Target, shikimate kinase from Flavobacterium: MVRKIILVGYMGAGKSLIAQKLSNHLKIDCYDLDDLIENRLKLKVSEIFKMKGEISFRKAEHEIFREYIENHETFVMSTGGGTPCYFNNHIYLNEINVVSIYLKASIETIYHRIINEKNKRPLVSSISNDELKEFIGKHLFERNYFYNQAKYKIDVDGKTVEEVASEIFSILD

Starting nanobody: QLQLVESGGGLVQAGGSMRLSCAASRNVDNDLVGWHRQAPGKQRELVAKIGLRRTRYADSVKGRFTISRDNTKNTVYLQMNSLKVEDTAVYYCAAITLEVFVRYWGQGTQVTVSS

The site combined a hydrophobic patch, including target Met11, Val124, Ile127 and Phe135, with charged surroundings. The nanobody's CDR3 lay across the patch and reached target Arg58 and Arg143. CDR2 faced the target's acidic Asp130, Glu131 and Glu134, while CDR1 hydrogen-bonded to target Lys138 and Glu142. Residues are numbered sequentially along each chain, without an antibody scheme. Each outcome was judged from the interface of a predicted structure, so both were computed rather than measured.

Trial 1 made R54I in CDR2, and predicted affinity fell sharply. Binder Arg54 had rested against target Asp130 and formed salt bridges with Asp130 and Glu134. The isoleucine variant could not be placed reliably on the target, plausibly because a short, uncharged side chain had nothing to offer those carboxylates.

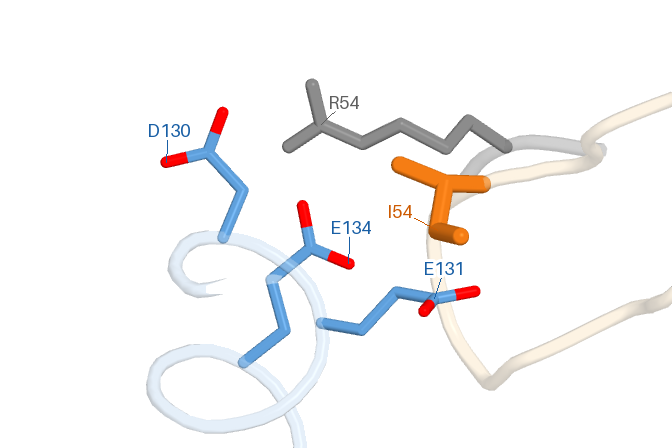
R54I laid onto the parent's pose, with the old side chain in gray, the new one in orange and target Asp130, Glu131 and Glu134 in blue. Each close-up shows one of several predicted models, with close polar atoms joined by dashes; only those that persist from model to model count as bonds in the text.

With L52V in trial 2, predicted affinity rose substantially. Leu52 in the binder's CDR2 had contacted target Glu134 and Lys138; valine kept both and also met Phe135. Its shorter, beta-branched side chain may have fitted more snugly against this target helix. The variant became the parent.

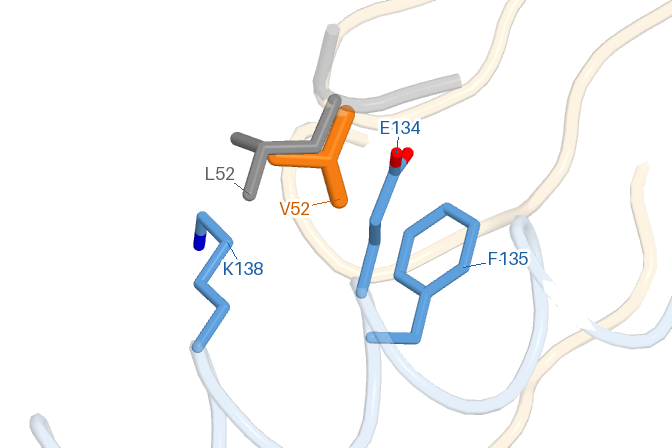
L52V beside target Glu134, Phe135 and Lys138.

Trial 3, D31Y in CDR1, lowered predicted affinity. Binder Asp31 had only grazed target Phe135, and tyrosine merely brushed Phe135 and Glu54. Elsewhere, binder Asp29 gained a salt bridge to target Lys138 but approached the like-charged Glu142, and binder Phe101 lost contact with target Ile127. The ring seemingly added too little packing to pay for these shifts.

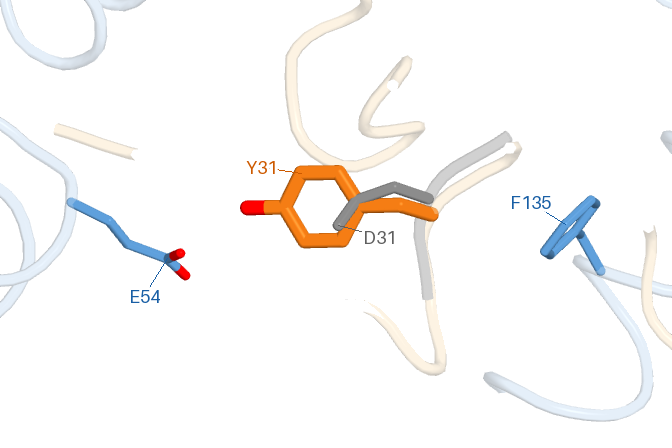
D31Y near target Glu54 and Phe135.

In trial 4, L98K in CDR3 brought a steep fall in predicted affinity. Binder Leu98 had lain against target Phe135, whereas the lysine variant had no dependable binding arrangement. A likely reason was the cost of drawing a charged amine out of water and into a hydrophobic contact.

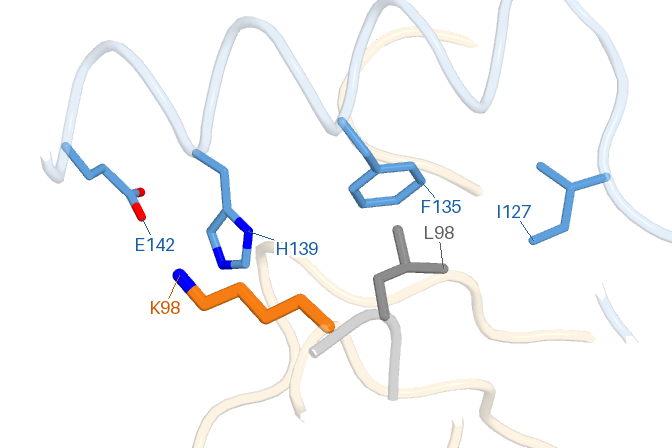
L98K laid onto the parent's pose, with target Ile127, Phe135, His139 and Glu142.

Trial 5 introduced R53S in CDR2 and left predicted affinity essentially unchanged. Binder Arg53 had leaned on target Glu134, and serine hydrogen-bonded to the same residue. One contact may have compensated for the other, and this arginine's charge appeared dispensable, unlike that of its neighbor Arg54. The mutation was not kept.

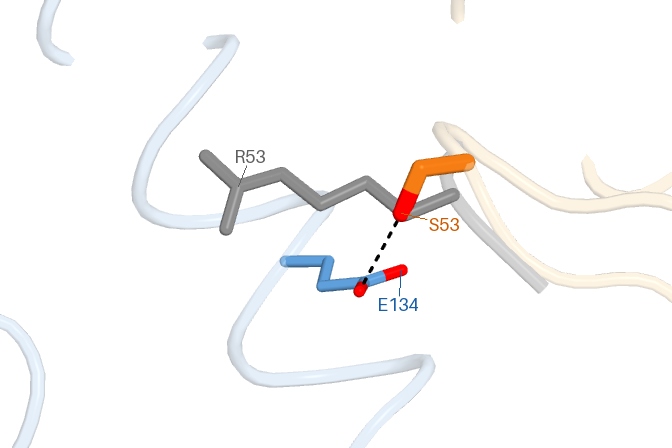
R53S next to target Glu134.

F101V, in trial 6, sent predicted affinity far below the parent's. Phe101 in the binder's CDR3 had nestled among target Met11, Arg121, Val124 and Ile127. With valine, the model could not settle on how the nanobody sat, suggesting that so small a side chain could not span the surface covered by the ring.

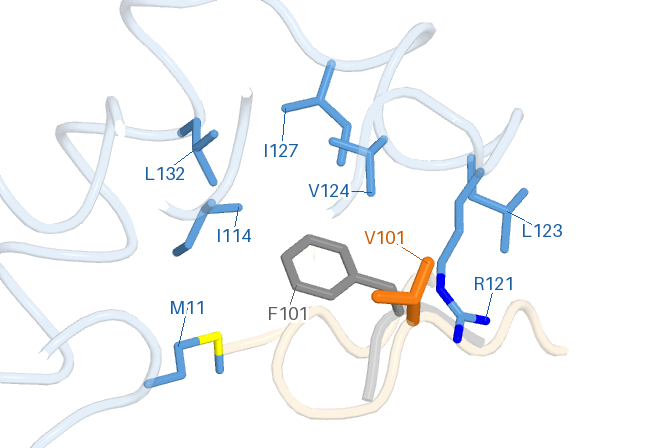
F101V among target Met11, Ile114, Arg121, Leu123, Val124, Ile127 and Leu132.

Trial 7 made L98I, and predicted affinity rose. In the parent, binder Leu98 contacted only target Phe135. Isoleucine also reached His139, as leucine had in the starting design, and binder Asn30 gained a hydrogen bond to that histidine. Moving the branch point probably improved the fit while preserving the hydrophobic character that lysine had sacrificed. The parent became L52V+L98I.

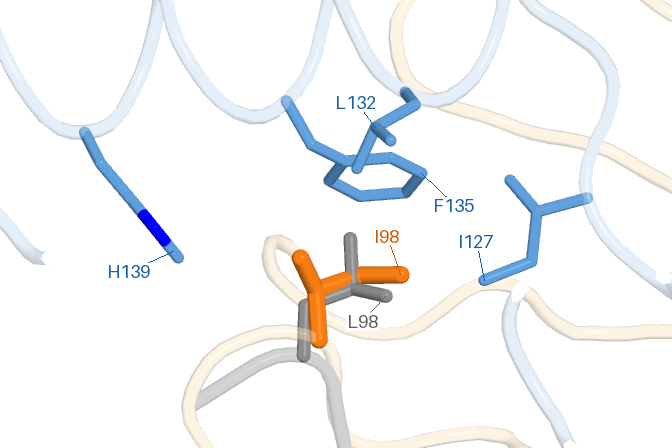
L98I with target Ile127, Leu132, Phe135 and His139.

After R56K in trial 8, predicted affinity held about level. Lysine preserved the hydrogen bond from this CDR2 position to target Ser128 and added packing against Glu131, while the backbone of binder Arg53 gained a hydrogen bond to target Glu134. One long, positive donor apparently substituted for another, and the extra contacts brought no clear benefit. The parent retained Arg56.

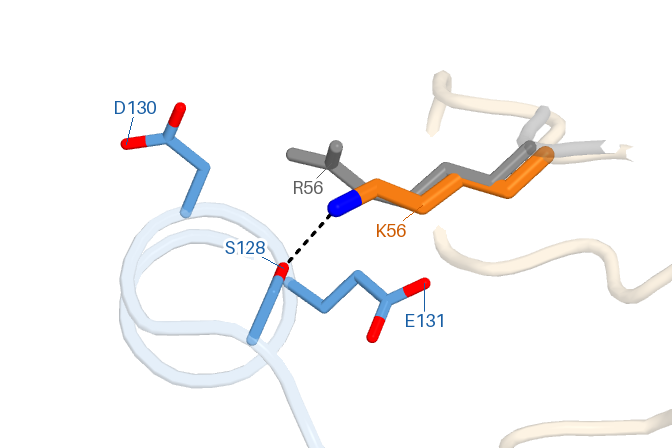
R56K beside target Ser128, Asp130 and Glu131.

Trial 9 tested F101I, which reduced predicted affinity. In this parent, binder Phe101 touched target Met11, Ile114, Arg121, Val124, Ile127 and Leu132. Isoleucine kept only Arg121 and Val124 and picked up Leu123. New hydrogen bonds from the binder backbone at positions 100 and 101 to target Arg121 seemingly could not replace the ring's broad hydrophobic contact.

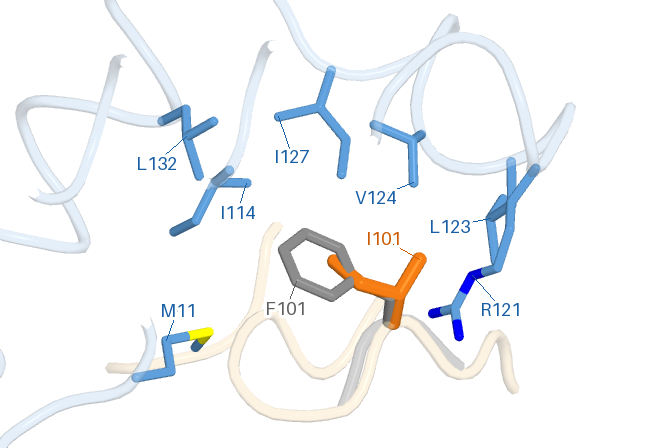
F101I amid target Met11, Ile114, Arg121, Leu123, Val124, Ile127 and Leu132.

Trial 10 repeated D31Y, now on L52V+L98I, and predicted affinity fell again. Tyrosine still only skimmed target Glu54 and Phe135. Binder Arg26 and Asp29 gained salt bridges to target Glu54 and Lys138 respectively, and binder Glu99 was no longer close to the like-charged Glu54. However, Asp29 neared target Glu142, binder Asn30 lost its hydrogen bond to target His139, and binder Arg54 lost its packing against target Asp130. On both parents, the mutation seemed to reshuffle nearby contacts without making a firm one itself.

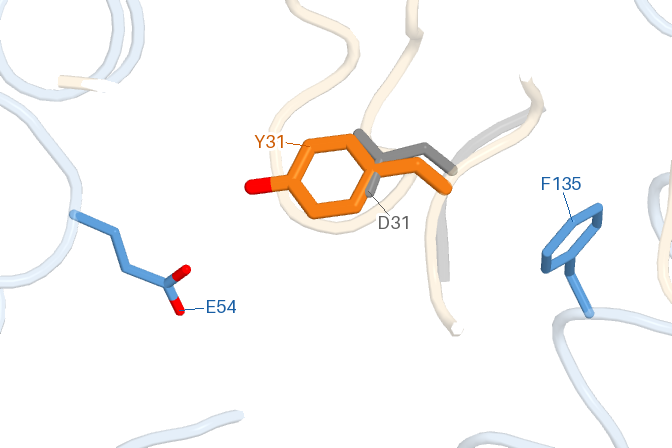
D31Y in the L52V+L98I background, near target Glu54 and Phe135.

With F101L in trial 11, predicted affinity dropped. Of the ring's target partners, leucine retained just Arg121 and Val124, although binder Ile96 and Ile98 gained contacts with target Leu123 and Ile127 respectively. As with isoleucine, hydrophobicity appeared insufficient without the size and shape of phenylalanine.

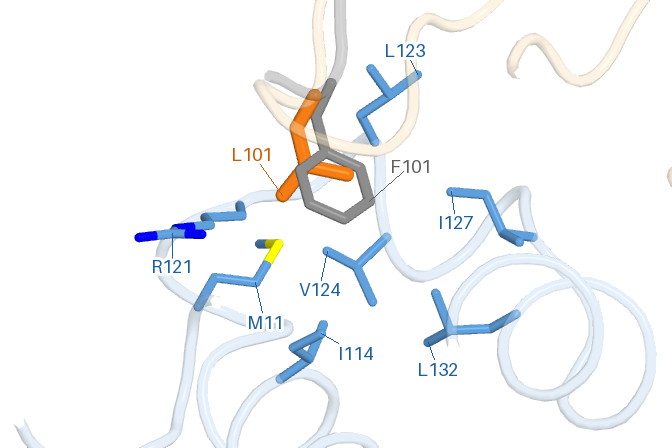
F101L with target Met11, Ile114, Arg121, Leu123, Val124, Ile127 and Leu132.

Trial 12, E99W in CDR3, produced a large fall in predicted affinity. Binder Glu99 had formed salt bridges with target Arg58 and Arg143, despite lying near the acidic Glu54. Tryptophan gave these up and rested against target His139. Binder Ile98 also gained contact with target Ile127, while binder Phe101 lost target Leu132. The paired charges were probably worth much more than the new packing or any relief from repulsion.

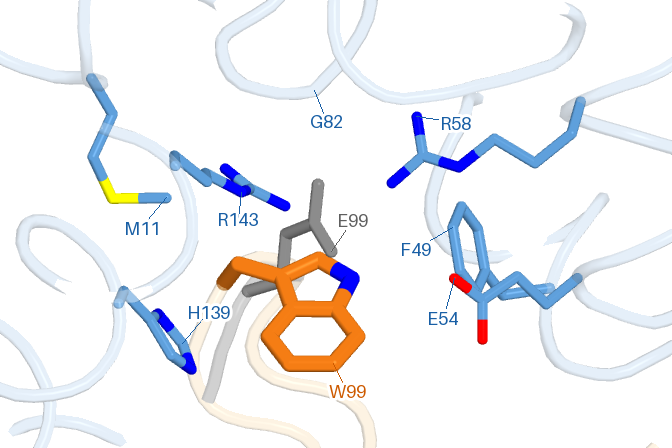
E99W with nearby target residues, including Glu54, Arg58, His139 and Arg143.

In trial 13, V52Q cut predicted affinity heavily. Glutamine touched the same target residues as valine: Glu134, Phe135 and Lys138. Elsewhere, binder Asn30 lost its hydrogen bond to target His139, and binder Arg54 its packing against target Glu134. These changes hardly explained so large a fall, but since leucine had also done much worse than valine, the position seemed to prefer a compact side chain.

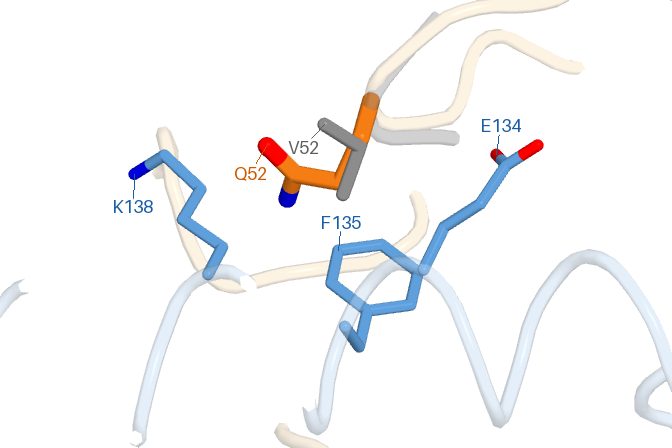
V52Q beside target Glu134, Phe135 and Lys138.

Trial 14 placed R103Y in CDR3, and predicted affinity plunged. Binder Arg103 had lain along target Leu123 and hydrogen-bonded to Ser126; the tyrosine variant yielded no trustworthy placement. Arginine offers both a flexible aliphatic stem and a polar tip, and a rigid ring may have been unable to fill both roles.

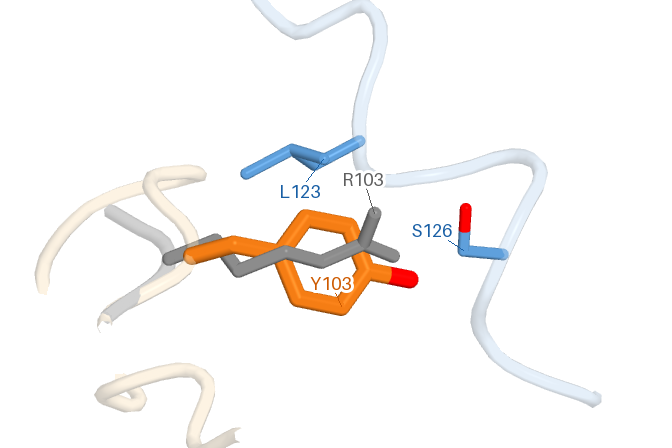
R103Y laid onto the parent's pose, with target Leu123 and Ser126.

R56Y followed in trial 15, with a severe fall in predicted affinity. Binder Arg56 had hydrogen-bonded to target Ser128, but the variant's position on the target was too uncertain to assign contacts. Given that lysine had been tolerated, flexibility or positive charge near the target's acidic stretch probably mattered, beyond the ability to donate a hydrogen bond.

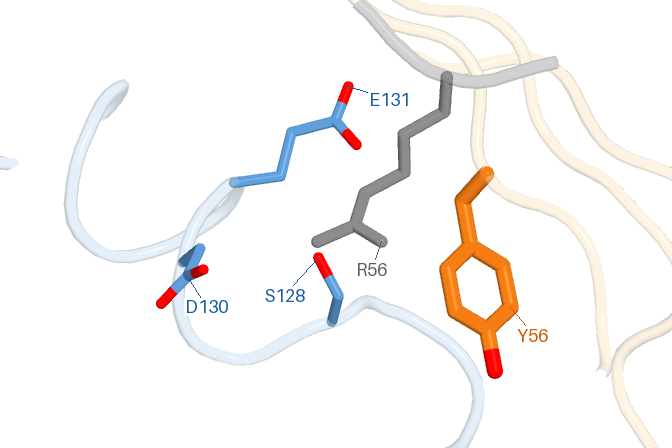
R56Y near target Ser128, Asp130 and Glu131.

Trial 16 made Y104W in CDR3, and predicted affinity scarcely moved. Both aromatic side chains rested against target Lys50, so the larger ring apparently added nothing. Binder Phe101 lost its contacts with target Ile114 and Leu132, hinting that these were among its less important partners. The parent kept Tyr104.

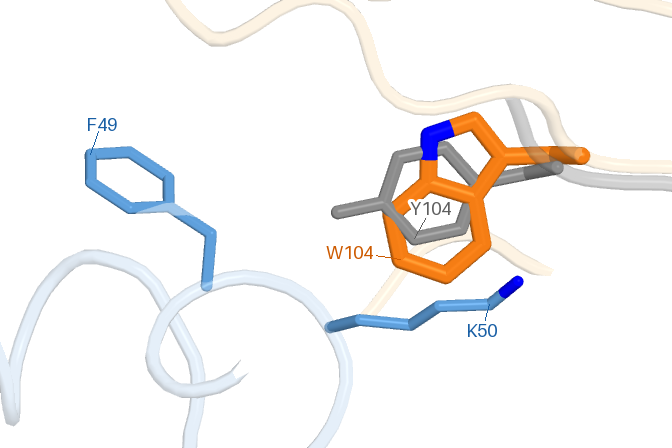
Y104W beside target Phe49 and Lys50.

In trial 17, F101E lowered predicted affinity. Glutamate exchanged most of the ring's hydrophobic contacts for packing against target Arg121, Pro122 and Leu123 and hydrogen bonds to the backbone of Leu123 and Val124. CDR1 contacts changed too: binder Arg26, Asp29 and Asn30 newly engaged target Glu54, Lys138 and Phe135 respectively, while Asn30 lost its hydrogen bond to target His139 and binder Leu32 left target Glu131 and Phe135. The new polar contacts may explain why glutamate cost less than valine had on the earlier parent.

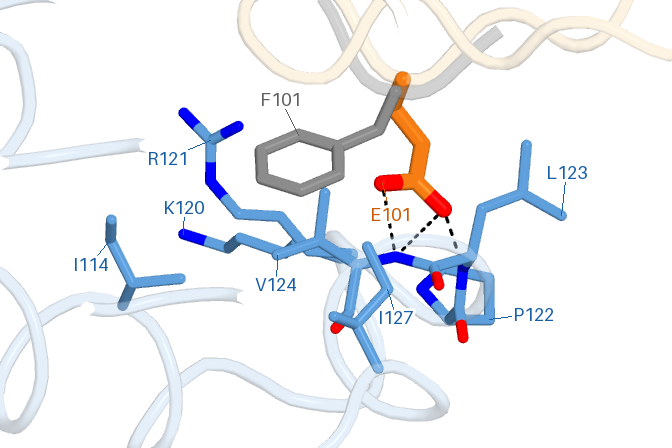
F101E with nearby target residues, including Arg121, Pro122, Leu123 and Val124.

The best design was L52V+L98I, with predicted affinity far above that of the starting nanobody and an interface modelled with moderate confidence.

Final nanobody: QLQLVESGGGLVQAGGSMRLSCAASRNVDNDLVGWHRQAPGKQRELVAKIGVRRTRYADSVKGRFTISRDNTKNTVYLQMNSLKVEDTAVYYCAAITIEVFVRYWGQGTQVTVSS

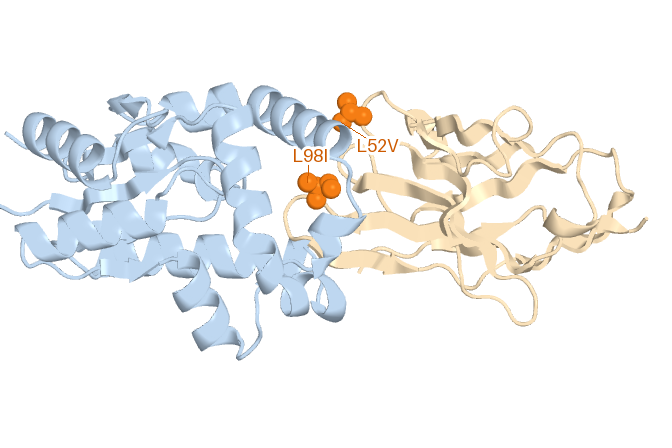
The final complex, with the target in pale blue, the binder in pale orange and the L52V+L98I side chains as orange spheres.

Overall, the predictions favored a closely fitted hydrophobic center flanked by complementary charges. Binder position 101 called for phenylalanine, whose ring covered the patch around target Met11, Val124 and Ile127 and outperformed every replacement tried. Both gains came from beta-branched hydrophobic side chains beside target Phe135: valine at binder position 52 and isoleucine at 98.

Around that center, the predictions favored binder Arg54 against target Asp130 and Glu134, binder Glu99 against target Arg58 and Arg143, and binder Arg103 along target Leu123 and Ser126. Binder position 56 accepted either arginine or lysine as a donor to target Ser128. Serine at binder position 53 and tryptophan at 104 were tolerated without benefit. Binder Asn30 and Lys49 also made polar contacts, but their importance went untested.

The changes to avoid, on these predictions, were shrinking binder Phe101, putting a long polar or charged side chain at 52 or 98, introducing tyrosine at 31, and trading the charged residues at 54, 56, 99 or 103 for hydrophobic or aromatic ones.